A tyrosine on one of the target's helices sits in the middle of this site, offering a ring to pack against and a hydroxyl for hydrogen bonding, with aliphatic and charged residues around it. The target is a bacterial DUF7662 domain-containing protein, and the binder is a nanobody. All structures and binding outcomes here are computational estimates, and none has been measured.

Target sequence: MPGKYEPLELYLRAVSDKKNEITLSFTDVERIIGAKLPASAMAHQAWWGNQRDTRNRPQAHAWLSAGFRVDMVNQNGANASVRFIRRTKDSLQNP

Starting nanobody: DVQLQASGGGSVQAGGSLRLSCVASQNVLSFAVMGWYRQVPGSQRERVALIAEDYSSYAGSVEGRFTISRDNAKNSIYLQMNNLKPEDSAVYYCRAIRGPSYWGQGTQVTVSS

Backbone model:
Amino acid sequence: MPGKYEPLELYLRAVSDKKNEITLSFTDVERIIGAKLPASAMAHQAWWGNQRDTRNRPQAHAWLSAGFRVDMVNQNGANASVRFIRRTKDSLQNP
Amino acid sequence: DVQLQASGGGSVQAGGSLRLSCVASQNVLSFAVMGWYRQVPGSQRERVALIAEDYSSYAGSVEGRFTISRDNAKNSIYLQMNNLKPEDSAVYYCRAIRGPSYWGQGTQVTVSS
């Protein structure tokens, strides 16, 4: 069954190999997934972490499986946003 | 509700071309992602191409031969398939995502050697 964050995975997979980074506002992320981000995404930078064990972190499974990692997150109000960096062959070896 | 109508399938010899079309009952810009998938009997649907805003991507097996595009005025996406091979034979489905996922009916592509 597709999860809440599958749309984000597929959106990131659609980004061409020539685009190595993309920044999305939290509003953009919510539009893509069709749902609100949880309070944890607003309050805790750890929610956006890139640890490869994603058993209880379906959001991280989405961007990591799409070949990206989170490089920067801004949780401040109207400027809330997240930057995803495409993982290179070297960076795919170092999560 | 969202309805997707796929068309353009058919039979063609290897090396030939086909163009698939998928018409949406709602504005195609309202979907975060749209794409084409294909399925042969006994296998899971395989992602072929995705389009999101101005970005597109392809399965490795079709890259360089297939092109996904969008025409907002016609509420449609397309899959231009060039240099077709017998292994491209499958039922092709379009998909649109806006939270939940919506699927069109399949259109058969048959490529003979």

Numbering runs sequentially along each chain and follows no antibody convention. The target's tyrosine is Tyr11, joined on the helical surface by Glu6, Pro7, Leu10, Arg13, Ala14, Arg31 and Ile32. Its Val15, Ser16, Asp17 and Lys19 lie in a loop, and Ile22 lies on a strand. Every mutation is in the binder, and each variant is built on and compared with the incumbent, the best design so far.

The first variant has tyrosine in place of Leu50, a CDR2 residue that rests against the target's Leu10 and Ala14. The result is a large predicted loss. No reliable pose emerges, so the cause is uncertain, but a rigid phenol ring may not fit so close to the helix.

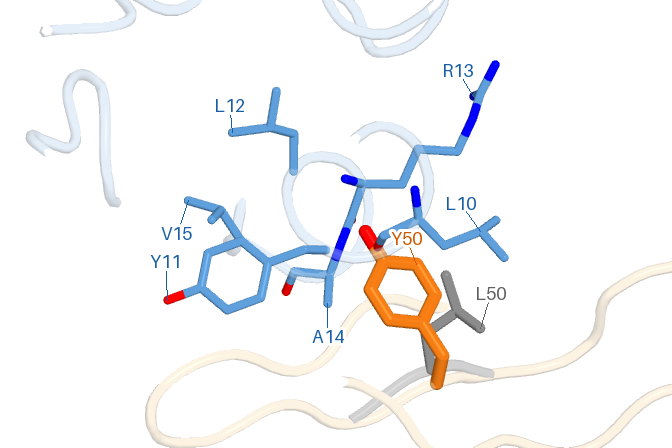
Tyrosine (orange) in place of Leu50 (gray), laid onto the earlier pose, with target residues Leu10 through Val15 in blue. Only one of the repeated predictions is pictured each time, with dashes for its possible hydrogen bonds; the text follows the consensus of the predictions, so the two can differ.

Phenylalanine goes in place of Glu53, which reaches from CDR2 to pack and hydrogen-bond with target Tyr11 and to form a salt bridge with target Arg31. Predicted binding is reduced. The ring finds no lasting contact, suggesting that this spot calls for a polar partner to the hydroxyl and the positive charge.

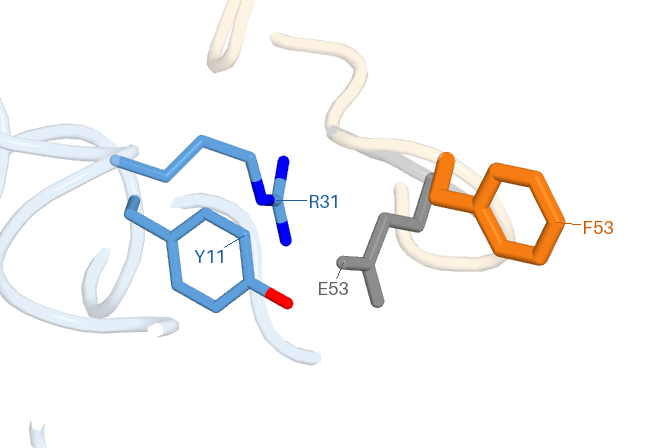
Phenylalanine in place of Glu53, with target Tyr11 and Arg31.

Glycine in place of Ala52 removes the CDR2 methyl group that touches target Tyr11. This variant is far less likely to bind, by the model. It has no dependable pose to inspect, though lost packing and a more flexible backbone are both plausible causes.

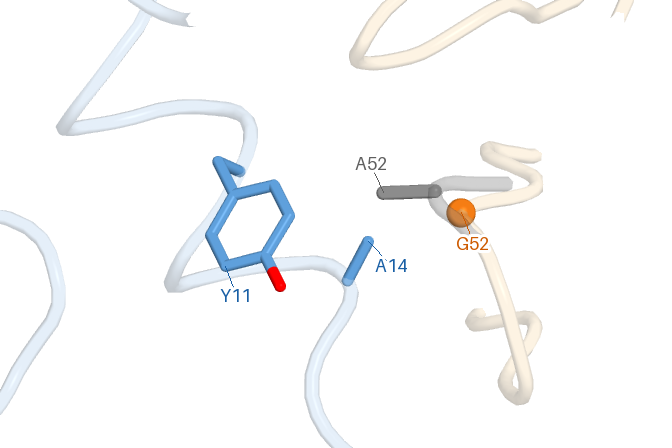
Glycine in place of Ala52, with target Tyr11 and Ala14.

Tyrosine in place of Leu50 returns, now with histidine in place of Arg95 in CDR3. The leucine meets target Leu10 and Ala14, and the arginine forms a salt bridge with target Glu6. The pair is far inferior by the score, and the complex cannot be placed with confidence. Since the tyrosine alone does much the same, the histidine's effect is unknown.

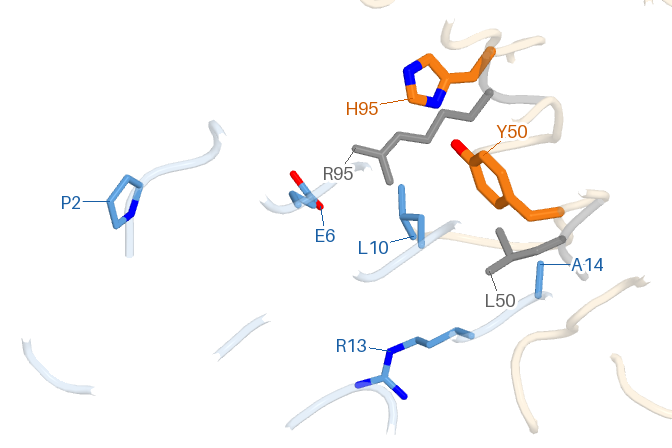
Tyrosine in place of Leu50 and histidine in place of Arg95, with target Pro2, Glu6, Leu10, Arg13 and Ala14.

Another variant combines isoleucine in place of Ala32, a CDR1 residue touching the target's Ile32, with tryptophan in place of Ser56, whose CDR2 backbone hydrogen-bonds to that of target Ala14. The combination is predicted to be strongly deleterious. The binder shifts, bringing the new isoleucine onto target Tyr11 and leaving the tryptophan without a stable partner. Binder Val33 and Ala52 lose their packing on that tyrosine and Glu53 its hydrogen bond, while binder Tyr37 and Gln44 reach target Glu6 and Met1, respectively. Added bulk at either position may force the move.

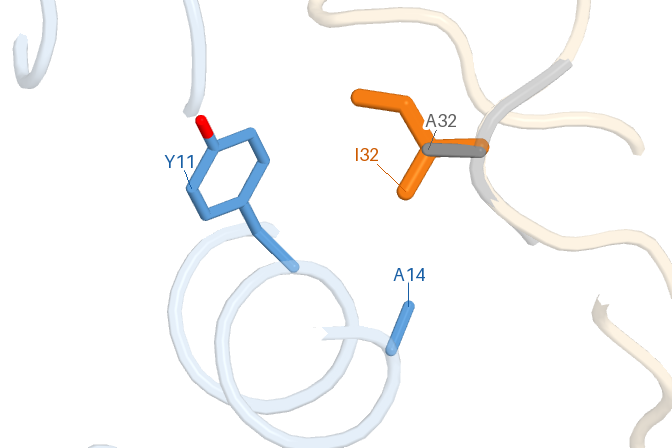
Isoleucine in place of Ala32, with the old binder laid onto the new pose beside target Tyr11 and Ala14.

Methionine in place of Tyr55 comes with asparagine in place of Ile97. The CDR2 tyrosine lies against target Val15 and Lys19, and the CDR3 isoleucine against target Pro7 and Leu10. Predicted binding is essentially unchanged, and the start remains the incumbent. The methionine contacts target Tyr11, Val15 and Ile22, while the asparagine only grazes target Leu10, which binder Leu50 no longer touches. The mutations may offset each other, or both may matter little.

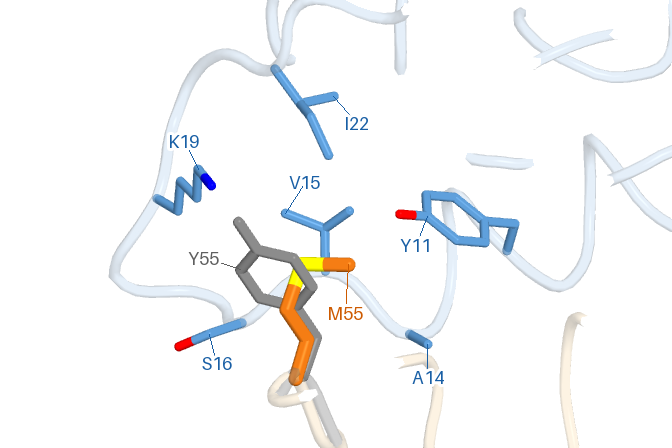
Methionine in place of Tyr55, with target residues including Tyr11, Val15, Lys19 and Ile22.

Methionine in place of Leu50 puts an unbranched chain where the leucine meets target Leu10 and Ala14. This brings a predicted loss. The methionine keeps the contact with Leu10 but gives up Ala14, so leucine's shape seems to matter as well as its hydrophobicity.

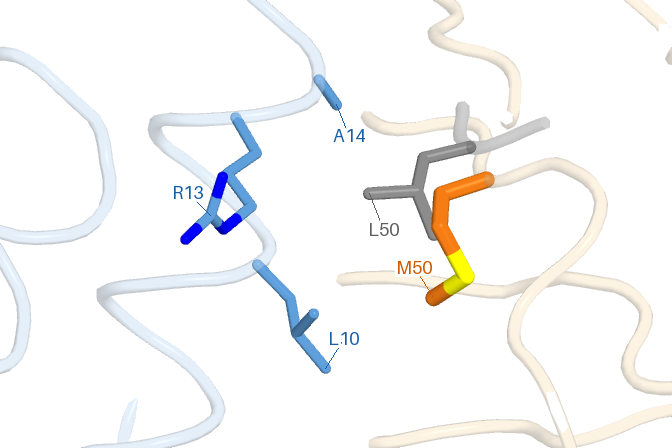
Methionine in place of Leu50, with target Leu10, Arg13 and Ala14.

Phenylalanine in place of Glu53 is next paired with tyrosine in place of Arg95, changing the partner of target Tyr11 and Arg31 along with that of target Glu6. Predicted binding is sharply reduced, and no trustworthy pose results. The drop exceeds that with phenylalanine alone, which suggests a further cost from replacing the arginine.

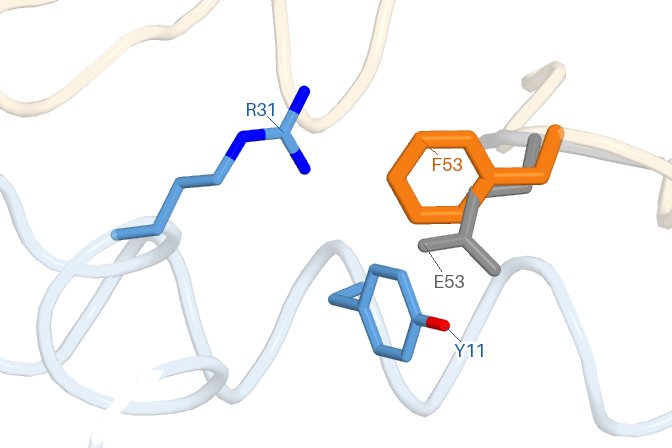
Phenylalanine in place of Glu53 in the paired variant, with target Tyr11 and Arg31.

Tryptophan goes in place of Ser57, a CDR2 residue that hydrogen-bonds to the backbone of target Arg13 and touches target Ala14. The variant is inferior by the score. The indole leans on Arg13 and binder Arg47 gains contact with target Leu10, but this packing apparently does not make up for the serine's interactions.

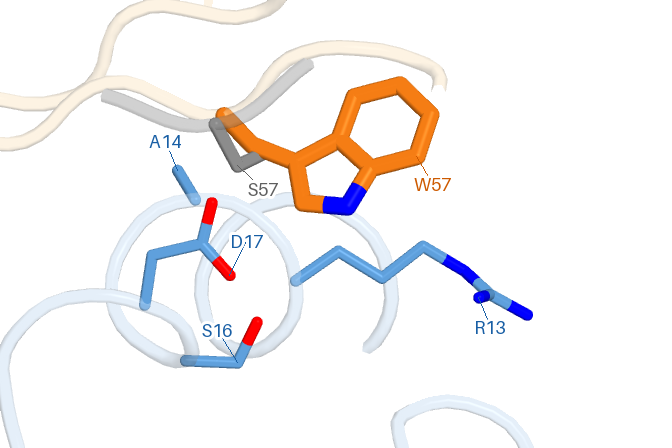
Tryptophan in place of Ser57, with target Arg13, Ala14, Ser16 and Asp17.

Aspartate in place of Ser57 brings a charge to the same contacts with target Arg13 and Ala14. The predicted loss is large, and the binding geometry is left uncertain. One possible reason is that a carboxylate cannot donate a hydrogen bond as serine does, and would be repelled by backbone carbonyls at the helix end.

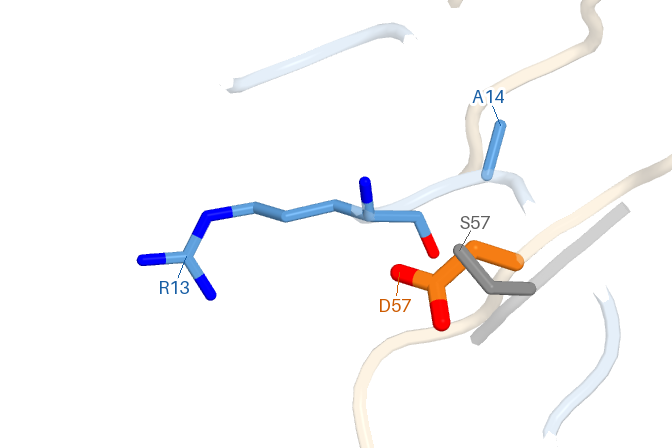
Aspartate in place of Ser57, with target Arg13 and Ala14.

Aspartate in place of Tyr55 brings a charge to where the ring meets target Val15 and Lys19. Predicted binding is improved, and this variant becomes the incumbent. The aspartate keeps those contacts, adds target Ser16 and forms a salt bridge with Lys19. The charge pairing may help, as may a smaller side chain beside the target's loop.

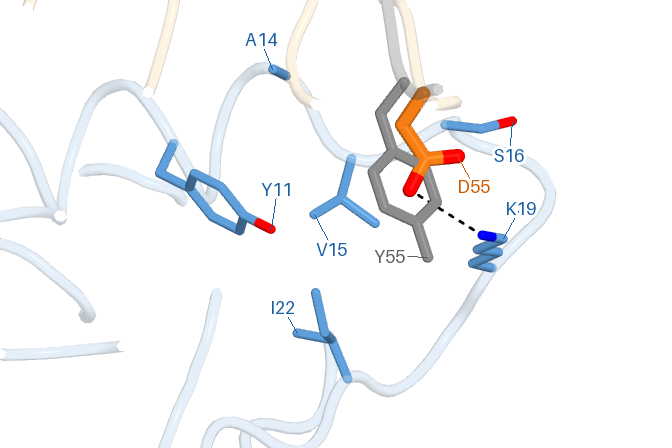
Aspartate in place of Tyr55, with target residues including Val15, Ser16 and Lys19.

With Asp55 carried forward, alanine in place of Arg95 shortens the side chain that pairs with target Glu6. By the model, this variant is much less likely to bind. The alanine makes no consistent contact, and binder Arg47 loses its packing against target Arg13. This mutation isolates Arg95 and points to its salt bridge as an anchor.

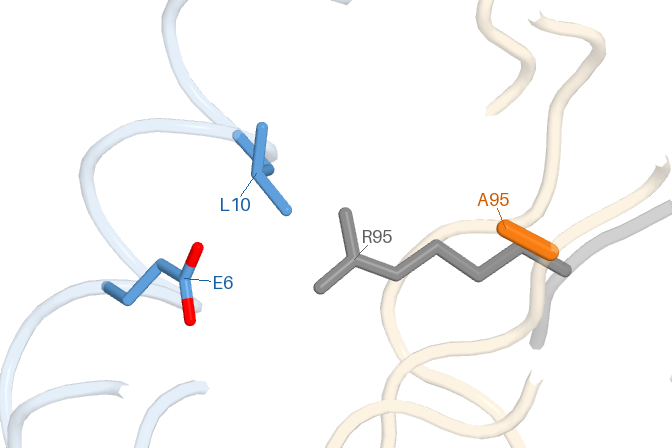
Alanine in place of Arg95, with target Glu6 and Leu10.

Methionine in place of Ala32 accompanies asparagine in place of Asp55. The alanine touches target Ile32, while the aspartate engages target Val15, Ser16 and Lys19. Together they are predicted to be deleterious. The methionine reaches target Arg31 as well as Ile32, but the asparagine keeps only Val15. Binder Leu50 loses target Arg13, and binder Glu63 is no longer near the like charge of target Asp17. Thinner contact with the loop may be responsible, though the methionine could contribute.

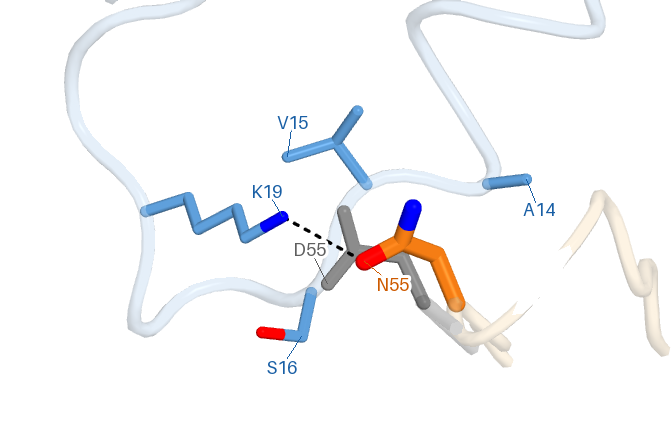
Asparagine in place of Asp55, with target Ala14, Val15, Ser16 and Lys19.

Aspartate in place of Glu53 trims a methylene from a side chain that, in the incumbent, lies against target Tyr11 and pairs with target Arg31. The outcome is a predicted gain, and the new incumbent carries Asp53 and Asp55. The shorter acid keeps these interactions and makes the hydrogen bond to Tyr11 that the glutamate shows in the start but lacks alongside Asp55. It probably holds the carboxylate in position with less flexibility.

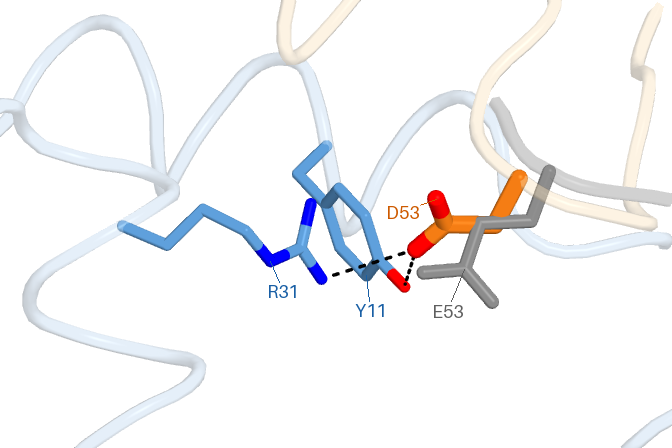
Aspartate in place of Glu53, with target Tyr11 and Arg31.

Tryptophan in place of Leu50 is combined with histidine in place of Asp55. The leucine now sits against target Arg13 and Ala14. The aspartate touches target Val15, pairs with Lys19 and hydrogen-bonds to the Ser16 backbone. Predicted binding is greatly reduced. The tryptophan covers target Leu10, Arg13 and Ala14, and the histidine meets target Tyr11, Val15, Lys19 and Ile22, so the contacts do not explain the drop. Earlier results at position 50 cast suspicion on the tryptophan.

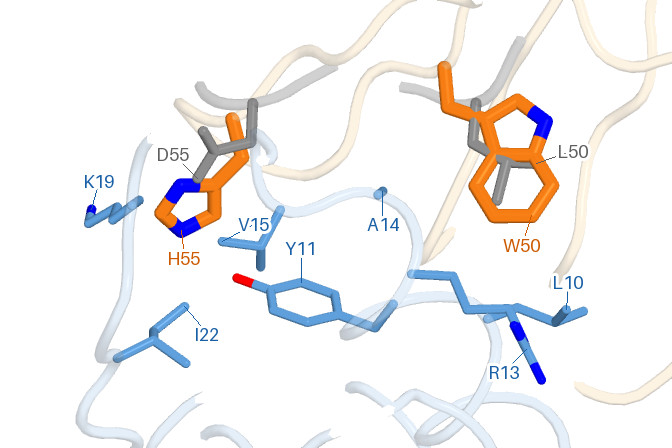
Tryptophan in place of Leu50 and histidine in place of Asp55, with target residues including Leu10, Tyr11, Ala14 and Lys19.

Tryptophan in place of Asp55, on its own, changes the partner of target Val15, Ser16 and Lys19. It is far inferior by the score. The indole spreads over those residues and target Tyr11, Ala14 and Ile22, without the salt bridge or hydrogen bond. Broad contact is evidently not enough, and the ring may be too large to sit comfortably.

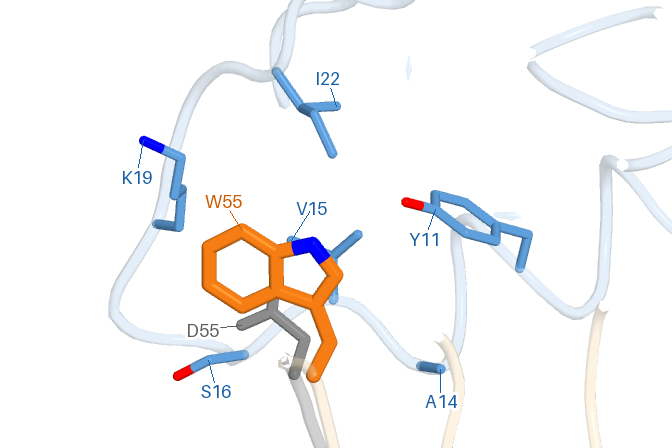
Tryptophan in place of Asp55, with target Tyr11, Ala14, Val15, Ser16, Lys19 and Ile22.

Histidine in place of Asp55 is also paired with valine in place of Ile97. The aspartate engages target Val15, Ser16 and Lys19, and the isoleucine touches target Pro7 and Leu10. The pair is predicted to be beneficial, and both mutations enter the incumbent. The histidine nestles among target Tyr11, Val15, Lys19 and Ile22, the valine keeps Pro7, and binder Ser57 gains a backbone hydrogen bond with target Ala14. A closer fit of CDR2 may outweigh the lost salt bridge, but neither mutation can be credited alone.

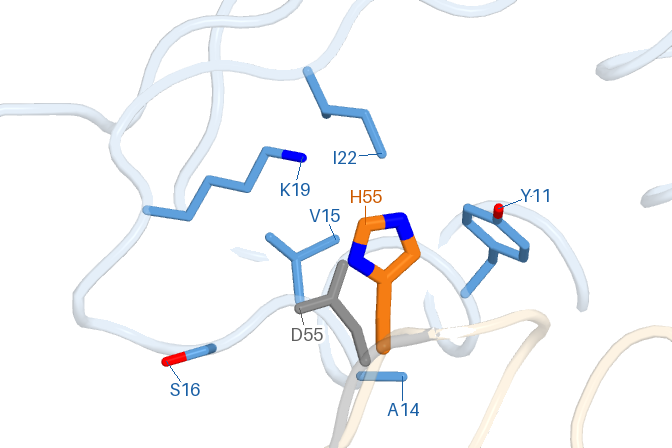
Histidine in place of Asp55, with target residues including Tyr11, Val15, Lys19 and Ile22.

The best design overall has aspartate in place of Glu53, histidine in place of Tyr55 and valine in place of Ile97. It is far superior to the start by the score, and its interface is predicted with confidence.

Final nanobody: DVQLQASGGGSVQAGGSLRLSCVASQNVLSFAVMGWYRQVPGSQRERVALIADDHSSYAGSVEGRFTISRDNAKNSIYLQMNNLKPEDSAVYYCRAVRGPSYWGQGTQVTVSS

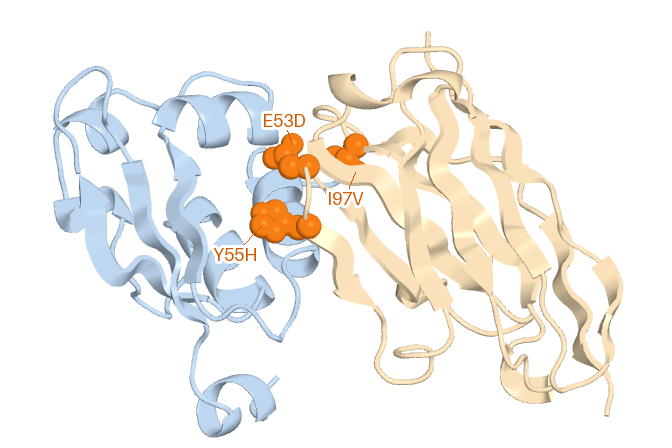
The whole final complex, with the target pale blue, the binder pale orange and the side chains that differ from the start as orange spheres.

The predictions favor a binder that lays compact side chains against the target's Tyr11 helix and pairs with the charges on either side. Binder Arg95 should face target Glu6, and position 53 should offer an acid, preferably aspartate, to target Tyr11 and Arg31. Leucine is preferred at binder position 50, alanine at 52 and serine at 57, where it bonds to the target's backbone. Binder Ala32, Val33 and Ser56 complete this surface, although none is varied alone.

Binder position 55 has more latitude, with aspartate favored over tyrosine, and histidine favored further in company with valine at 97. The modelled results argue against aromatics or methionine at 50, glycine at 52, tryptophan at 55 or 57, aspartate at 57, enlarging 32 and 56 together, and giving up the charge at 53 or 95.